# Mutations in a minibinder against a Vibrio dioxygenase family protein

Binding a protein surface that mixes nonpolar side chains with amides and acids is a problem of compromise: a binder must cover the greasy groups without stranding the polar ones away from water. The target here was such a surface on a DOPA 4,5-dioxygenase family protein from Vibrio atypicus, and the binder was a 68-residue minibinder. All structures and binding changes came from a computational model's assessment of predicted interfaces, and none was measured.

Target sequence: MSYPQNNYKNYHAHIYFNNQSQALATRLHAHASSQLGLTVGKINLRPVGPHIDWSFSIEFDHNEFYIVIPWLDEARESLSVLVHAVTDNEYQDHTEYAYWLGEPVSLELSIFKN

Starting binder sequence: NEYSFEGATEEDEAELYAMVDRFIAARAEALRRGASPEELRRLYRRTIEEIKRYARERAEKARREAGQ

Backbone model:
Amino acid sequence: MSYPQNNYKNYHAHIYFNNQSQALATRLHAHASSQLGLTVGKINLRPVGPHIDWSFSIEFDHNEFYIVIPWLDEARESLSVLVHAVTDNEYQDHTEYAYWLGEPVSLELSIFKN
Amino acid sequence: NEYSFEGATEEDEAELYAMVDRFIAARAEALRRGASPEELRRLYRRTIEEIKRYARERAEKARREAGQ
């Protein structure tokens, strides 16, 4: 499993959590929005799109990569984080152009096939 | 964008992570002083502008060298 490389212009990170780790996820969400001023998605307490576990998203660009990635890797503790490129091919974004911090979780990728 | 398109070399990434280390240290100091969220966001934005300047200057240097 390779560490994220800054090869794309725009990224999403998805932080996965469950009932036991919801407090940590909420703190990360608040930090990303209020301290870093990033665009963050709603905290989802249900599957959304390809994301089976509970999650929220953070949007950042290639200039922000060098702050966001080390912060996420440090602050996530045991949480899994998907970091993927944002291109015009969502399947590739979530497979070929994706990196994991921590243990990968299952994704529902069939929604991107044709 | 040439920075993202070309990818960063190992030397570029070392410089960029050095900028991040300085940001982390400055943020820690600001927190010790009781800095407001607004001050912390300004520090973040200033660091992002440094990164953007580095990327722009790297791209311009590459163009000058290729234009020889």

The model could not place the starting binder on the target with confidence. Each variant was made from, and compared with, the best design so far, called the baseline. Mutations always refer to the binder.

## 1. Ile51 to Tyr

Changing Ile51 to Tyr, in the second helix, was predicted to weaken binding. An aliphatic side chain became a larger aromatic one, but neither design had a reliable pose, so contacts could not explain the result.

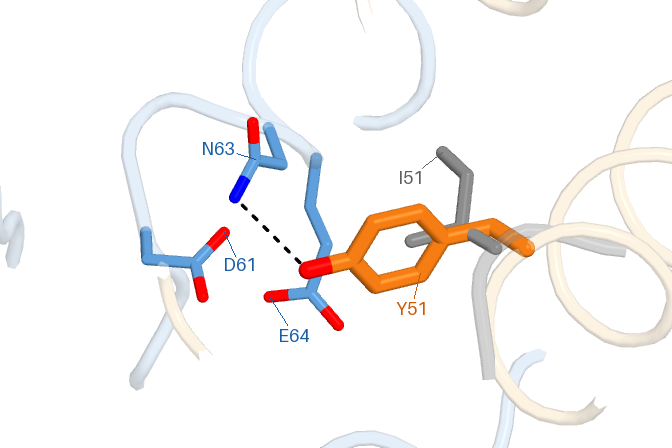
Ile51 to Tyr near target Asp61, Asn63 and Glu64, with the old binder laid onto the new pose, the old side chain in gray, the new one in orange and target residues in blue. Dashes in these pictures mark polar contacts in a single prediction; the text goes by what most predictions agree on, which may be fewer bonds.

## 2. Ile48 to His and Lys52 to Ala

With Ile48 to His and Lys52 to Ala, the modelled interaction got weaker. The pair made one second-helix position more polar and removed a charge from another. Placement remained uncertain, and the two effects could not be separated.

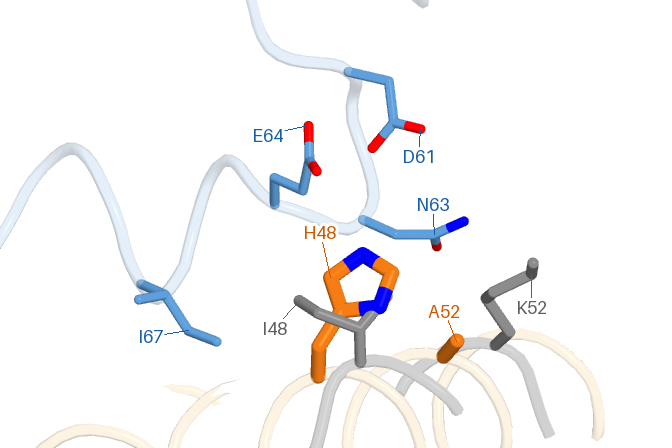
Ile48 to His and Lys52 to Ala, with target Asp61, Asn63, Glu64 and Ile67.

## 3. Glu13 to Asp

Glu13 to Asp, in the first helix, was predicted to be deleterious. It kept the charge on a shorter side chain. Asp generally suits helices less well than Glu, but no dependable pose was available to suggest a cause.

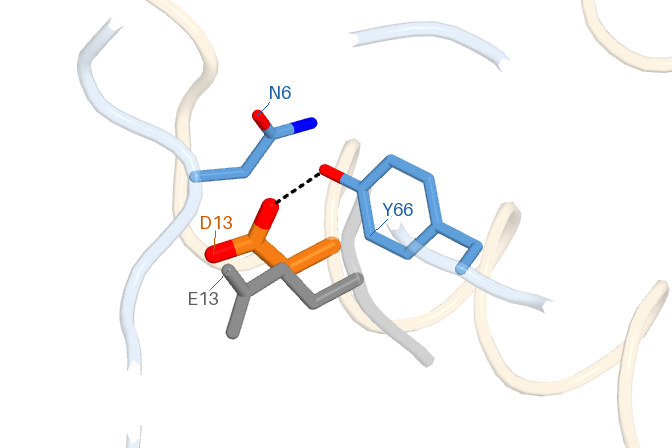
Glu13 to Asp, with target Asn6 and Tyr66.

## 4. Thr47 to Ser

The Thr47 to Ser variant was less likely to bind, by the model. This second-helix position kept its hydroxyl and lost a methyl group. With the binding mode still unresolved, no contact could be tied to the decline.

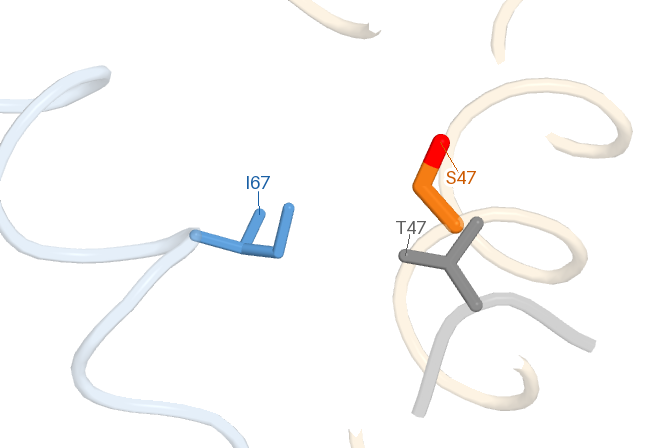
Thr47 to Ser, with target Ile67.

## 5. Val20 to Gly

Val20 to Gly, in the first helix, was predicted to bind far more tightly and became the baseline. A confident pose now emerged, in which Gly20 only grazed target Tyr66 and Ile67. Glycine usually destabilizes a helix and offers little contact itself, so the likely benefit was room: removing the branched side chain may have let the helix settle against these protruding target residues.

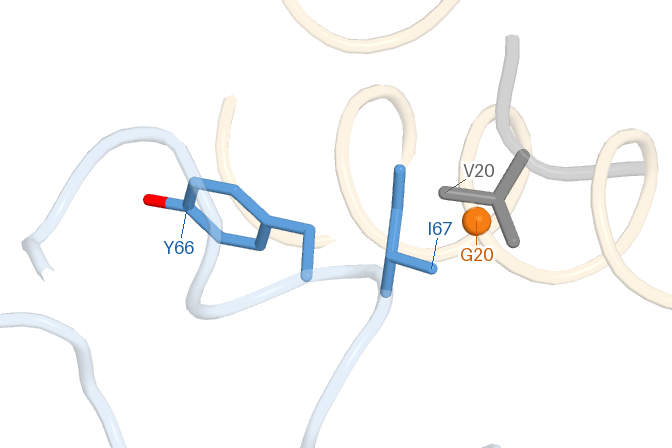
Val20 to Gly, with target Tyr66 and Ile67.

## 6. Pro37 to Asp

The modelled interaction got stronger with Pro37 to Asp, and the mutation was carried forward. Near the start of the second helix, proline had only brushed target Ser34 and Gln35. Aspartate rested against both and hydrogen-bonded to Gln35, which proline's side chain cannot do. That gain apparently outweighed a lost contact between binder Tyr17 and target Pro70.

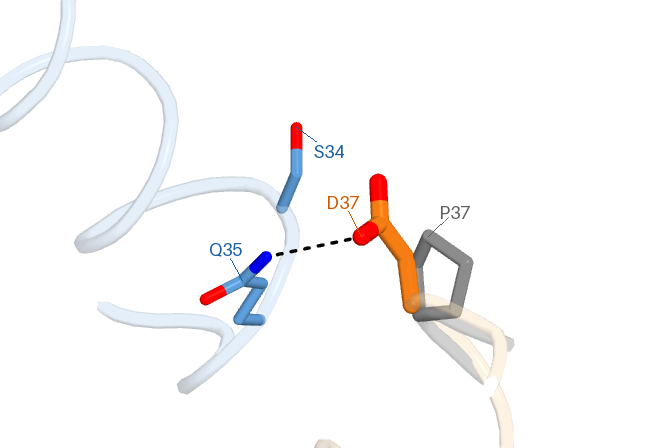
Pro37 to Asp, with target Ser34 and Gln35.

## 7. Glu13 to Asp

On the new baseline, Glu13 to Asp was predicted to be neutral and was not kept. Glu13 had both hydrogen-bonded to target Tyr66 and lain against it; Asp13 retained only the hydrogen bond. The extra contact thus seemed dispensable here, and the penalty seen in the poorly placed starting design did not recur.

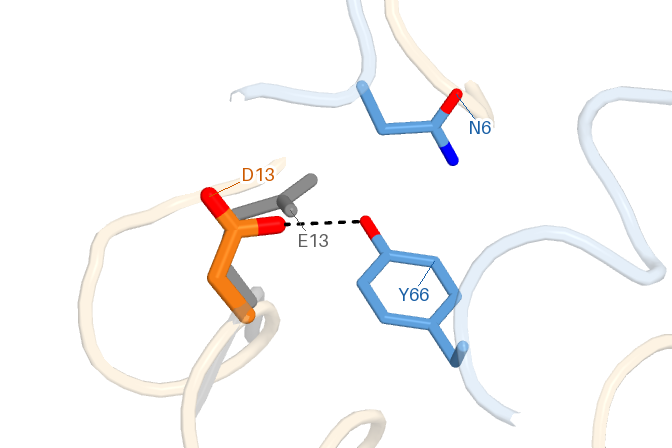
Glu13 to Asp, with target Asn6 and Tyr66.

## 8. Arg27 to Leu and Tyr44 to Trp

Together, Arg27 to Leu and Tyr44 to Trp were predicted to weaken binding greatly, and the pose became unreliable. Arg27, in the first helix, had hydrogen-bonded to target Gln35 and leaned on Trp71. Tyr44, in the second, had nestled among target Leu36, Leu38, Glu64 and Ile67, with a hydrogen bond to Glu64. Leucine cannot replace arginine's hydrogen bond, and tryptophan may have been too bulky, but neither mutation was tested alone.

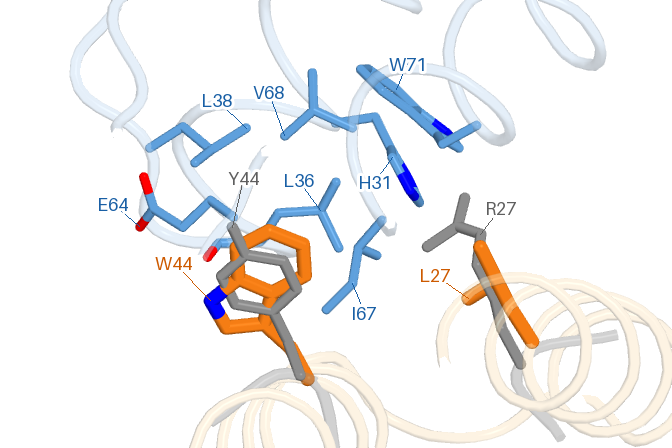
Tyr44 to Trp and Arg27 to Leu, with target His31, Leu36, Leu38, Glu64, Ile67, Val68 and Trp71.

## 9. Leu40 to Tyr

Leu40 to Tyr, in the second helix, made binding less likely, by the model. Both side chains lay against target Gln35, but their neighbors changed. Binder Asp37 lost its hydrogen bond and close contact with Gln35, while binder Arg27 left target Trp71 and gained a hydrogen bond to target His31. The larger ring may have crowded the polar network around Gln35.

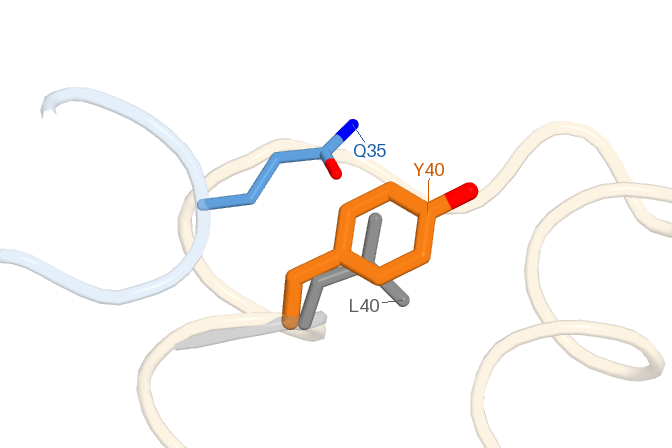
Leu40 to Tyr, with target Gln35.

## 10. Asp37 to Asn

Asp37 to Asn left predicted binding essentially unchanged, so Asp stayed. Asn37 kept the hydrogen bond to target Gln35 and the contact with Ser34, although it fitted less closely against Gln35. This suggested that the advantage over proline came from a short hydrogen-bonding side chain and did not require a negative charge.

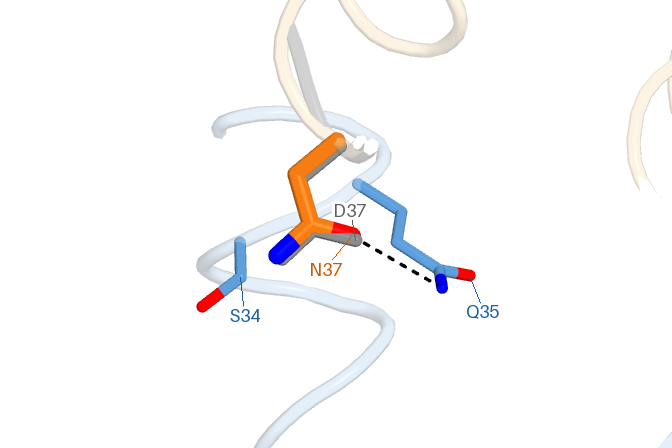
Asp37 to Asn, with target Ser34 and Gln35.

## 11. Glu2 to Thr

Glu2 to Thr, in the N-terminal loop, was predicted to be neutral and was not adopted. Glu2 had made no persistent target contact, and Thr2 only skimmed target Asn6 and Asn7. Such a glancing contact probably added little.

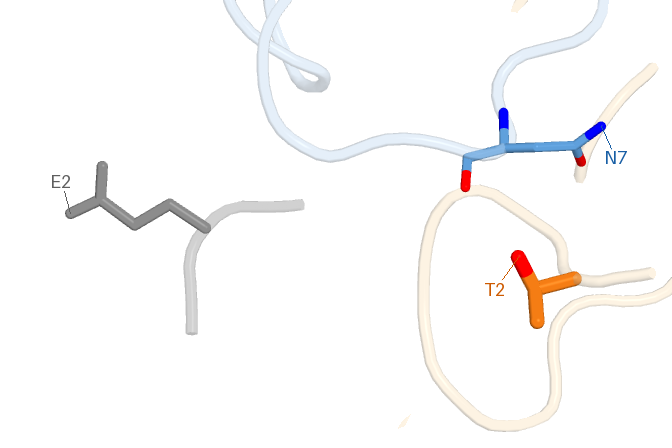
Glu2 to Thr near target Asn7, with the old binder laid onto the new pose.

## 12. Glu13 to Trp and Tyr44 to Arg

The modelled interaction got much weaker with Glu13 to Trp and Tyr44 to Arg, and the binder could no longer be placed reliably. One mutation replaced an acid that had hydrogen-bonded to target Tyr66 with a bulky ring. The other put a charge where tyrosine had covered target Leu36, Leu38 and Ile67. Although target Glu64 was nearby, arginine is a poor match for those nonpolar groups. Either mutation, or both, could have been responsible.

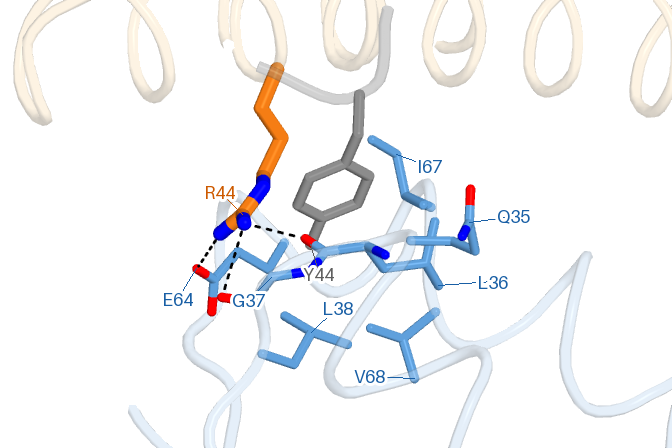
Tyr44 to Arg, with target Gln35, Leu36, Gly37, Leu38, Glu64, Ile67 and Val68.

## 13. Glu2 to Leu

Glu2 to Leu was predicted to be strongly deleterious, and confidence in the pose was lost. The contacts did not explain this, since Glu2 had no lasting target partner. Threonine had been tolerated, so loss of charge alone was an unlikely cause; this loop position may simply have preferred a polar residue.

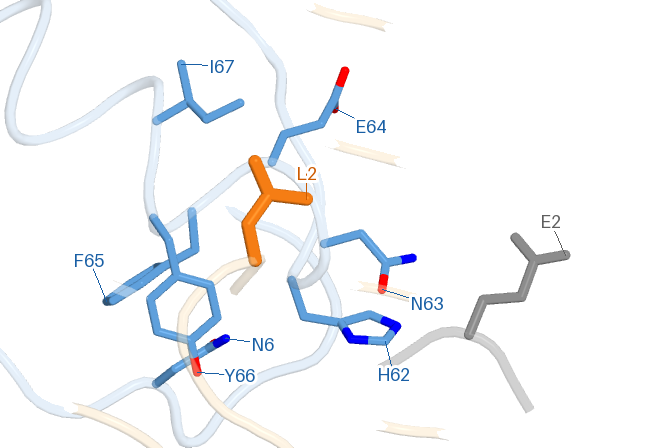
Glu2 to Leu, with the variant laid onto the earlier design's pose, showing target Asn6, His62, Asn63, Glu64, Phe65, Tyr66 and Ile67.

## 14. Ile48 to Asn

The Ile48 to Asn variant was predicted to bind more weakly. Ile48 had sat against target Glu64 and Ile67, whereas Asn48 reached only Glu64. Binder Ser4 and Glu13 also lost their interactions with target Tyr66. A nonpolar partner for Ile67 probably mattered here, consistent with the earlier, less certain result for the pair that included His48.

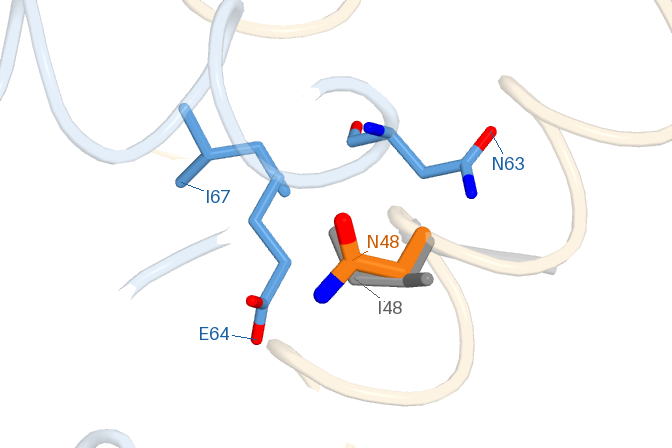
Ile48 to Asn, with target Asn63, Glu64 and Ile67.

## 15. Asp21 to Arg and Ala28 to Lys

Asp21 to Arg and Ala28 to Lys, both in the first helix, were predicted to be beneficial together and formed the new baseline. Lys28 made a salt bridge with target Glu74, where alanine had made no regular contact. Position 21 had no stable target partner before or after.

Elsewhere, binder Tyr3 gained a hydrogen bond to target Asn63, and binder Phe5 settled against target Asn6 and His62, while binder Ser4 and Glu13 let go of target Tyr66. The added positive charge plausibly suited this acidic target, but the gain could not be assigned to either mutation alone.

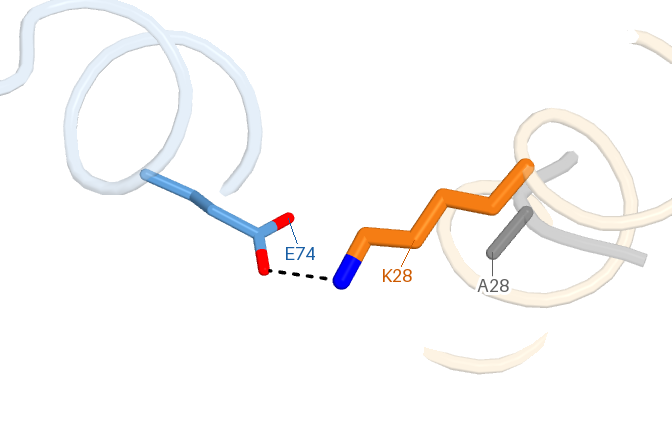
Ala28 to Lys, with target Glu74.

## 16. Tyr44 to Ile

With Tyr44 to Ile, the modelled interaction stayed about the same, and Tyr was retained. Ile44 still touched target Leu36 and Ile67 but gave up Leu38 and Glu64, including the hydrogen bond.

Binder Tyr17 gained a hydrogen bond to the backbone of target Pro4, and binder Ile51 met target Tyr66. Meanwhile, binder Arg41 no longer rested against target Ser34, nor binder Ile48 against target Asn63 and Ile67. These shifts may have balanced out. Nonpolar cover of Leu36 and Ile67 appeared to matter more than the tyrosine hydroxyl.

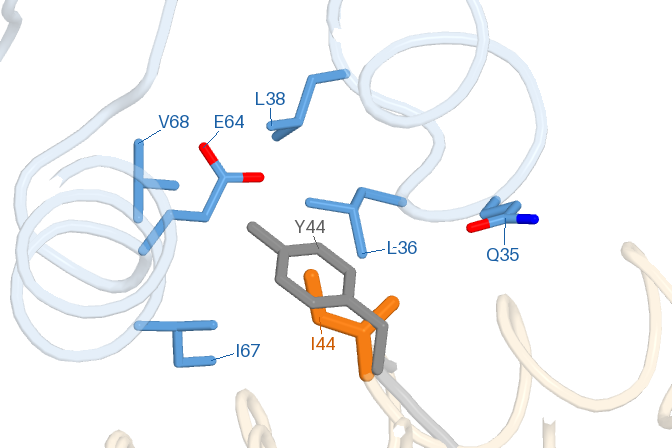
Tyr44 to Ile, with target Gln35, Leu36, Leu38, Glu64, Ile67 and Val68.

## 17. Arg21 to Ala

Arg21 to Ala was predicted to weaken binding, so Arg stayed. Neither residue touched the target consistently, yet the recently gained contacts of binder Tyr3 and Phe5 disappeared. Binder Tyr3 instead met target Asn7, and binder Glu13 returned to target Tyr66. Since Lys28 was still present, Arg21 seemed to contribute in its own right, perhaps through longer-range electrostatics or by influencing the loop's position.

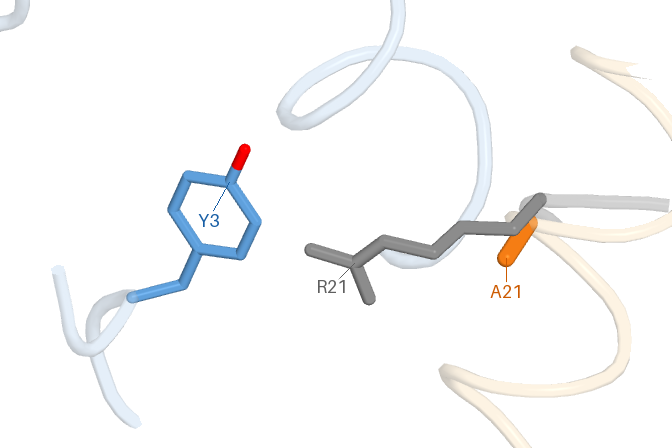
Arg21 to Ala, with target Tyr3.

## The resulting design

The best design overall was variant 15, which carried Val20 to Gly, Pro37 to Asp, Asp21 to Arg and Ala28 to Lys. It had a confidently modelled interface and was predicted to bind far more tightly than the starting binder.

Final binder sequence: NEYSFEGATEEDEAELYAMGRRFIAARKEALRRGASDEELRRLYRRTIEEIKRYARERAEKARREAGQ

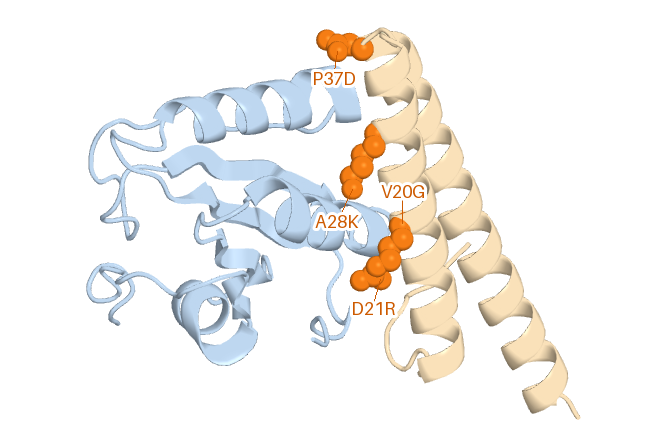
The whole final complex, with the target in pale blue, the binder in pale orange and side chains that differ from the start as orange spheres.

## What the predictions favored

The predictions favored a close, largely nonpolar fit around target Leu36, Tyr66, Ile67, Pro70 and Trp71. Glycine at binder position 20 gave the largest gain, apparently by making room. Position 44 accepted Tyr or Ile, and position 48 preferred Ile to a polar residue. Binder Phe5, Leu16 and Tyr17 covered Tyr66; Phe23, Thr47 and Ile51 met Ile67; and Ile24 lay against Pro70 and Trp71, although most of these positions were never varied.

Around that core, the model favored matched polar groups. Target Gln35 took hydrogen bonds from binder Arg27 and from Asp or Asn at position 37, with Leu40 and Arg41 alongside. Target Glu74 paired with binder Lys28, target Asn63 hydrogen-bonded to binder Tyr3, and Arg at binder position 21 helped without a steady contact.

The predictions argued against Val at binder position 20, Pro at 37, Tyr at 40, Asn at 48, Ala at 21 and Leu at 2. Trp or Arg at position 44 also warranted caution, though each was tested only alongside another mutation.